Biochemist: The starting design is an antibody Fv against a bacterial protein with a polymerase nucleotidyl transferase domain.

Target: MPETESELNNIVLSFINTLKSKGIMLEKVYLYGSRAKGTSRPDSDIDLILVSPKFSKMPFWKRWEIIGNALAEVMEPIEVLAFSPEEFEEKKEKRAGFLQYIIKQPETIDVVF

Starting Fv: VH: QVQLVQSGAEVKKPGSSVKVSCKASGGTINTRPVSWVRQAPGQGLEWMGWIYPIPDEANYAQKFQGRVIITADESSNTAYMELNSLKSEDTAVYYCAKEGDRRSDYRNSYYSLAFAIWGQGTMVTVSS VL: DIVLTQTPLSLPVSLGDQASISCRSSQSLLNSNGNTLLHWYLQKPGQSPKLLIYKASNRASGVPDRFSGSGSGTDFTLKISRVEAEDLGVYFCSQSVQPQSITFGAGTKLELK

How does it sit?

Structural biologist: Every structure and effect here is computed, with no experiment behind it. H: and L: mark heavy- and light-chain residues, numbered sequentially along each chain; unprefixed residues are the target's. CDR-H2 covers helical Phe60, Trp61 and Trp64 and strand residue Leu81. CDR-H1 reaches Glu79, CDR-H3 extends to Asp43 and Met75, and the light chain meets Trp61, Glu65 and Asn69. This design is our initial reference.

Biochemist: What about histidine in place of H:Asn30, with serine in place of L:Gln100?

Structural biologist: The predicted effect is neutral. A glancing contact with Phe98 and packing against Trp61 disappear, while H:Tyr110 gains a hydrogen bond to Ile78's backbone. The reference stays.

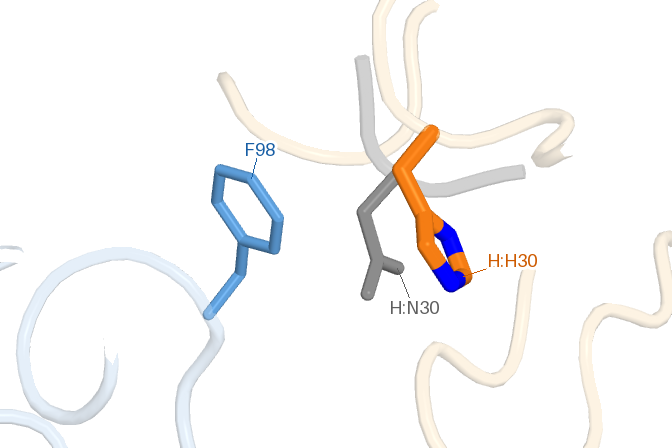
Histidine in place of H:Asn30 near Phe98, with the old side chain gray, the new orange and target residues blue. Here and below, any dashes link polar atoms that lie close in one sampled model; the text follows the consensus of the predictions, so the two can differ.

Biochemist: Glycine in place of H:Asn30, and asparagine in place of H:Arg32?

Structural biologist: That mutant has a negative predicted effect. Neutral asparagine loses the salt bridge to Glu79, and neighboring H:Thr31 leaves Leu81. Either swap could be responsible.

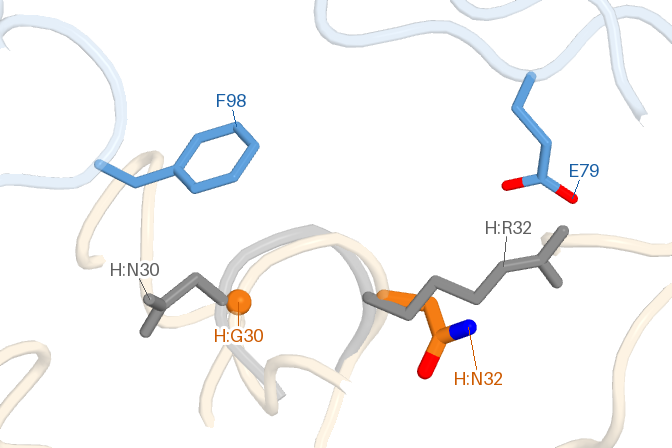
Glycine and asparagine in place of H:Asn30 and H:Arg32, with Glu79 and Phe98.

Biochemist: Lysine in place of H:Arg32, plus arginine in place of H:Tyr111?

Structural biologist: The predicted effect is positive, making this the reference. The lysine rests against Glu79, while CDR-H3's new arginine takes over the salt bridge and keeps tyrosine's contact with Trp64. Arginine's long stem and charged tip plausibly suit an aromatic ring near an acid, though neither swap is isolated.

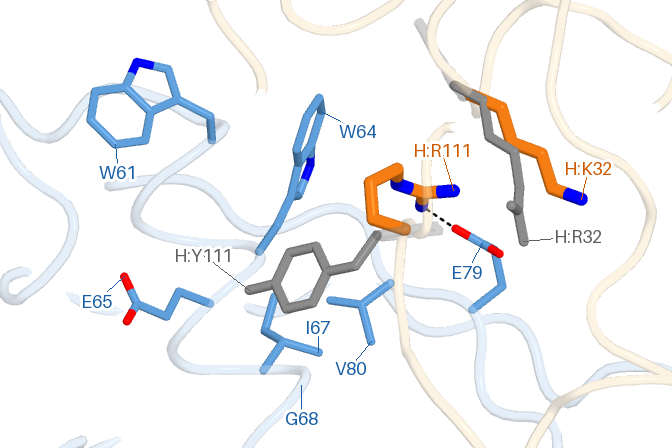
Lysine and arginine in place of H:Arg32 and H:Tyr111, with Trp64 and Glu79.

Biochemist: Tryptophan in place of H:Tyr110, with histidine in place of L:Ser32?

Structural biologist: Little changes in the prediction, so the reference stands. The tyrosine lies against Trp64, Ile67, Gly68 and Leu71, hydrogen-bonding to Glu79 and Val80's backbone. Tryptophan covers the same surface and keeps the Glu79 bond. In CDR-L1, histidine trades a hydrogen bond to Glu65 for packing.

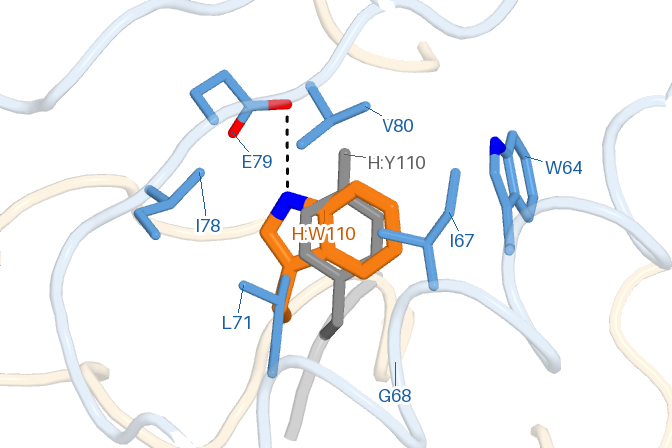
Tryptophan in place of H:Tyr110, among Trp64, Ile67, Leu71 and Glu79.

Biochemist: Asparagine in place of H:Pro55, and leucine in place of H:Arg111?

Structural biologist: Neutral in predicted effect, and not kept. Asparagine only brushes Phe60, where proline packs. Leucine holds Trp64 but cannot pair with Glu79; H:Lys32 makes that salt bridge instead, perhaps compensating.

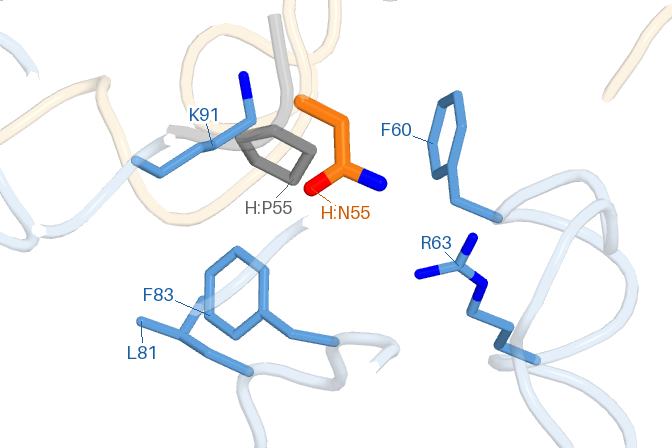
Asparagine in place of H:Pro55, near Phe60, Phe83 and Lys91.

Biochemist: Glycine in place of H:Glu57?

Structural biologist: The predicted effect is strongly negative. This CDR-H2 glutamate leans on Phe60 and hydrogen-bonds to its backbone. Glycine gives up that hold and may loosen the loop; CDR-H1 also loses contact with Phe98.

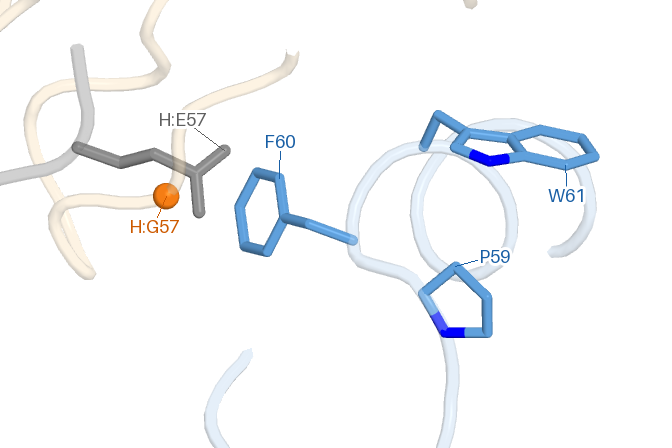
Glycine in place of H:Glu57, beside Pro59, Phe60 and Trp61.

Biochemist: Isoleucine in place of H:Thr31, with leucine in place of H:Asp56?

Structural biologist: A large negative effect is predicted. Isoleucine adds Glu79 and Leu81 to threonine's Phe98 contact, and leucine, like aspartate, just grazes Lys91. Those contacts don't explain the drop. CDR-H2 may be displaced, since H:Trp50 leaves Trp64, H:Tyr52 leaves Leu81 and H:Glu57 loses its hydrogen bond.

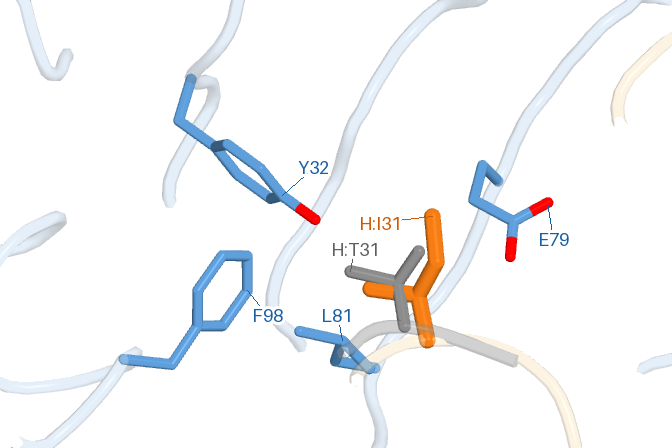
Isoleucine in place of H:Thr31, with Glu79, Leu81 and Phe98.

Biochemist: Lysine in place of H:Tyr110?

Structural biologist: Here the predicted effect is sharply negative. Lysine forms a salt bridge with Glu79 but abandons Trp64, Ile67, Gly68 and Leu71. A charge pair apparently cannot replace a broad ring on this mostly nonpolar surface.

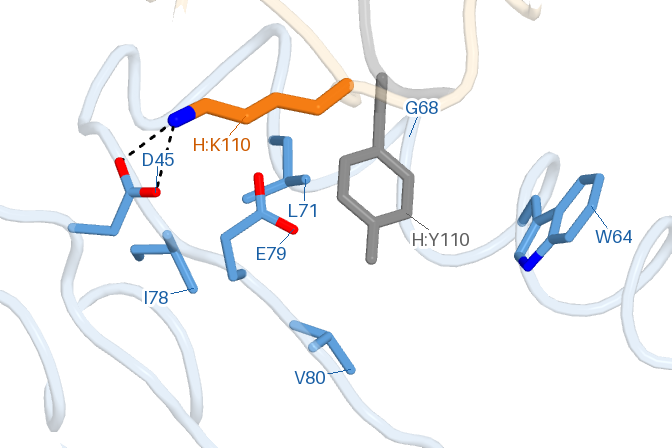
Lysine in place of H:Tyr110, with Trp64, Leu71 and Glu79.

Biochemist: Lysine in place of H:Asn30, and alanine in place of H:Tyr110?

Structural biologist: The prediction is heavily negative. Alanine scarcely reaches Trp64 and Gly68, and lysine only skims Phe98, where the reference's asparagine packs. Losing the ring is the likelier cause, given the preceding mutant, but both swaps may contribute.

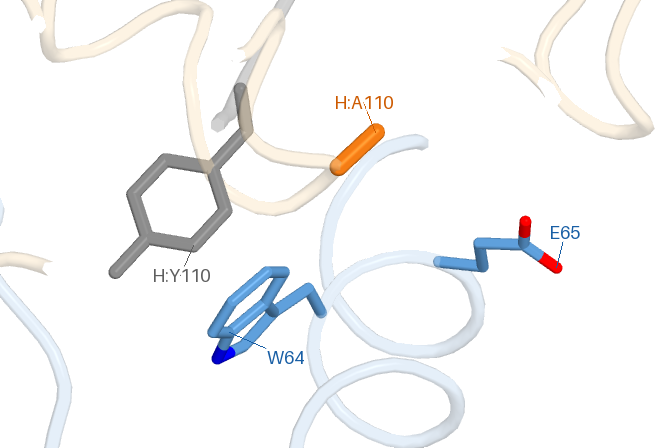
Alanine in place of H:Tyr110, near Trp64 and Glu65, with the old binder overlaid on the new pose.

Biochemist: Valine in place of H:Trp50?

Structural biologist: Its predicted effect is large and negative. The CDR-H2 tryptophan nestles against Trp61 and Trp64, and valine holds neither. It is hydrophobic too, but probably too short.

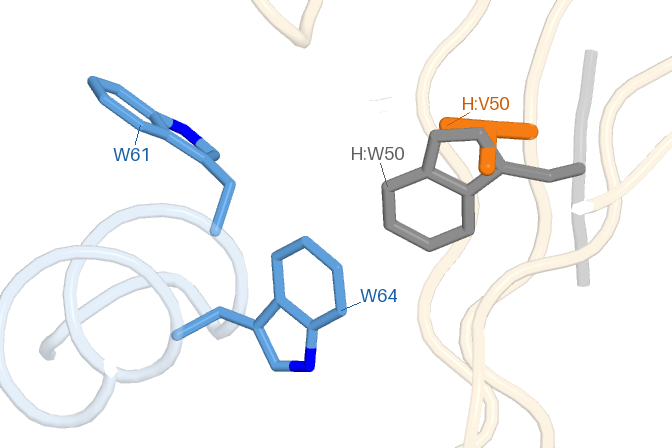
Valine in place of H:Trp50, opposite Trp61 and Trp64.

Biochemist: Leucine in place of H:Ile54, with aspartate in place of H:Tyr106?

Structural biologist: This pair is predicted to be negative. Leucine retains Leu81, Phe83 and Phe98 and adds Lys91. Aspartate loses the CDR-H3 tyrosine's contacts with Met1, Met75, Glu76 and Pro77, and H:Tyr110 lets go of Glu79. Putting an acid near Glu76 may hurt, but that swap isn't isolated.

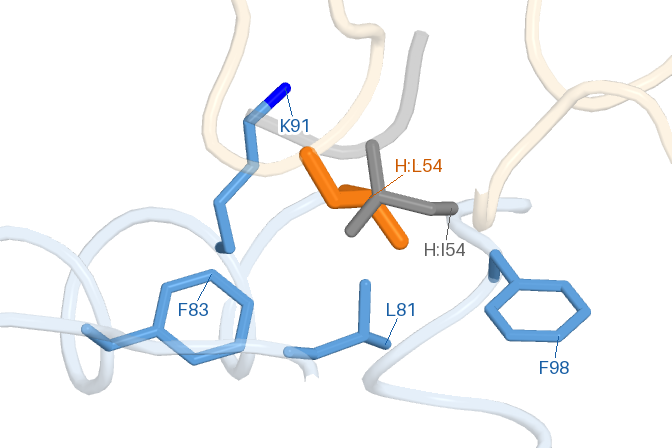
Leucine in place of H:Ile54, among Leu81, Phe83, Lys91 and Phe98.

Biochemist: Aspartate in place of H:Tyr52, and valine in place of H:Tyr106?

Structural biologist: The predicted effect comes out negative. H:Tyr52 touches Phe60, Trp64 and Leu81 and hydrogen-bonds to Val80's backbone; aspartate keeps only Trp64, and its charge probably suits these oily neighbors poorly. Valine loses the patch around Met75, so the blame may be shared.

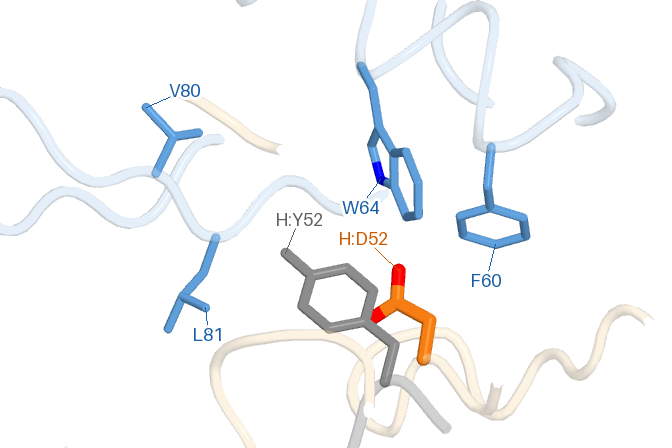
Aspartate in place of H:Tyr52, with Phe60, Trp64, Val80 and Leu81.

Biochemist: Serine in place of H:Lys32, plus tyrosine in place of H:Arg102?

Structural biologist: No appreciable effect is predicted, and the reference is unchanged. Lysine's contact with Glu79 and arginine's hydrogen bond to Ile78's backbone both vanish without replacement. They seem dispensable, perhaps because H:Arg111 is still available to Glu79.

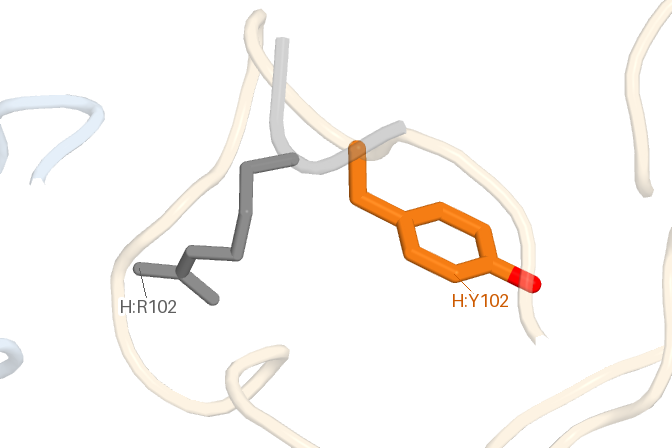
Tyrosine in place of H:Arg102, with the old binder overlaid on the new pose and no target residue near enough to draw.

Biochemist: Leucine in place of H:Tyr52?

Structural biologist: The predicted effect is positive, and this mutant becomes the reference. Leucine keeps Phe60 and Trp64 while giving up Leu81 and the Val80 hydrogen bond. Elsewhere, H:Arg102 gains a salt bridge to Asp43 and H:Ile54 a backbone hydrogen bond to Lys91. A smaller nonpolar side chain may let the loops settle better, although its own contacts don't explain the gain.

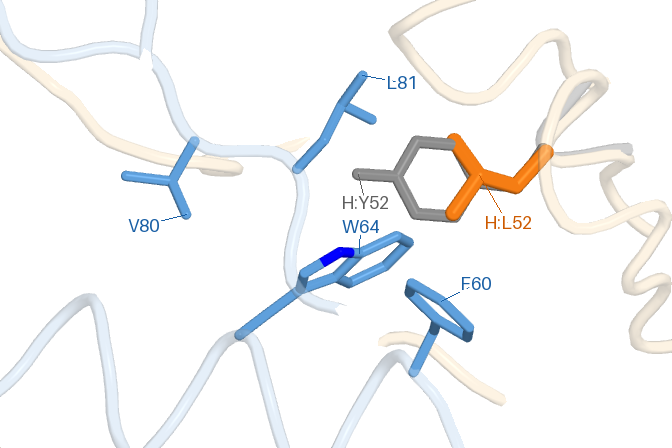
Leucine in place of H:Tyr52, with Phe60, Trp64, Val80 and Leu81.

Biochemist: Phenylalanine in place of H:Pro55?

Structural biologist: A positive effect is predicted, so the reference moves to this mutant. Proline packs only against Phe60, whereas phenylalanine also reaches Leu81, Ala82 and Phe83, and H:Ile54 picks up Leu81 and Leu99. The ring likely fills a hydrophobic space between helix and strand that proline and asparagine leave open.

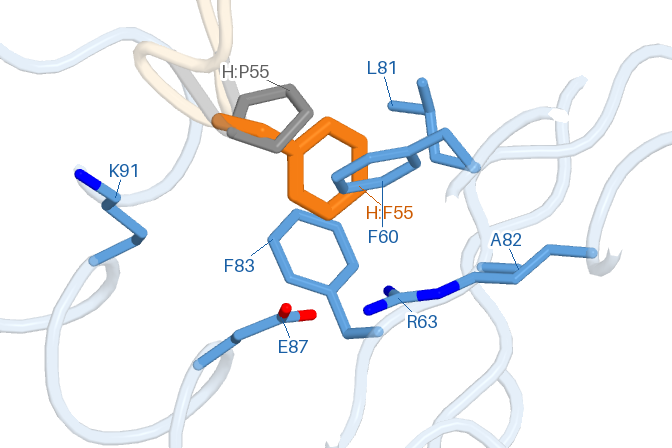
Phenylalanine in place of H:Pro55, among Phe60, Leu81, Ala82 and Phe83.

Biochemist: Which design comes out best overall?

Structural biologist: That last mutant, which carries H:Lys32, H:Leu52, H:Phe55 and H:Arg111. Its predicted effect relative to the start is strongly positive, and its interface is modelled with confidence.

Final Fv: VH: QVQLVQSGAEVKKPGSSVKVSCKASGGTINTKPVSWVRQAPGQGLEWMGWILPIFDEANYAQKFQGRVIITADESSNTAYMELNSLKSEDTAVYYCAKEGDRRSDYRNSYRSLAFAIWGQGTMVTVSS VL: DIVLTQTPLSLPVSLGDQASISCRSSQSLLNSNGNTLLHWYLQKPGQSPKLLIYKASNRASGVPDRFSGSGSGTDFTLKISRVEAEDLGVYFCSQSVQPQSITFGAGTKLELK

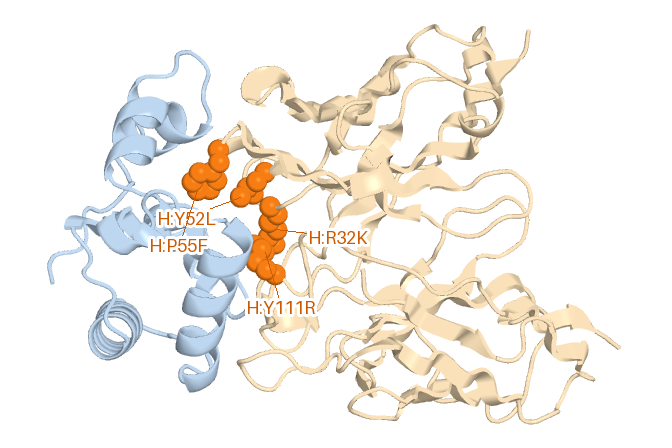
The final complex, with the target pale blue, the binder pale orange and side chains that differ from the start as orange spheres.

Biochemist: So what does this target want from a binder?

Structural biologist: The predictions favor nonpolar coverage of its helix and neighboring strand. That means large aromatics at H:50, against Trp64, and at H:110, against Trp64, Ile67 and Leu71, where tyrosine or tryptophan serves. They favor leucine at H:52 and phenylalanine at H:55 around Phe60, with H:Ile54 covering Leu81, Phe83 and Phe98. H:Glu57 is worth keeping beside Phe60, though its hydrogen bond is absent from the final model. A basic partner for Glu79 also appears useful, supplied here by H:Arg111.

They disfavor shrinking H:Trp50, reducing H:Glu57 to glycine, and trading the ring at H:110 for a charge. Less certainly, since these come only in paired swaps, avoid alanine at H:110, aspartate at H:52, small replacements for H:Tyr106, and isoleucine at H:31 together with leucine at H:56.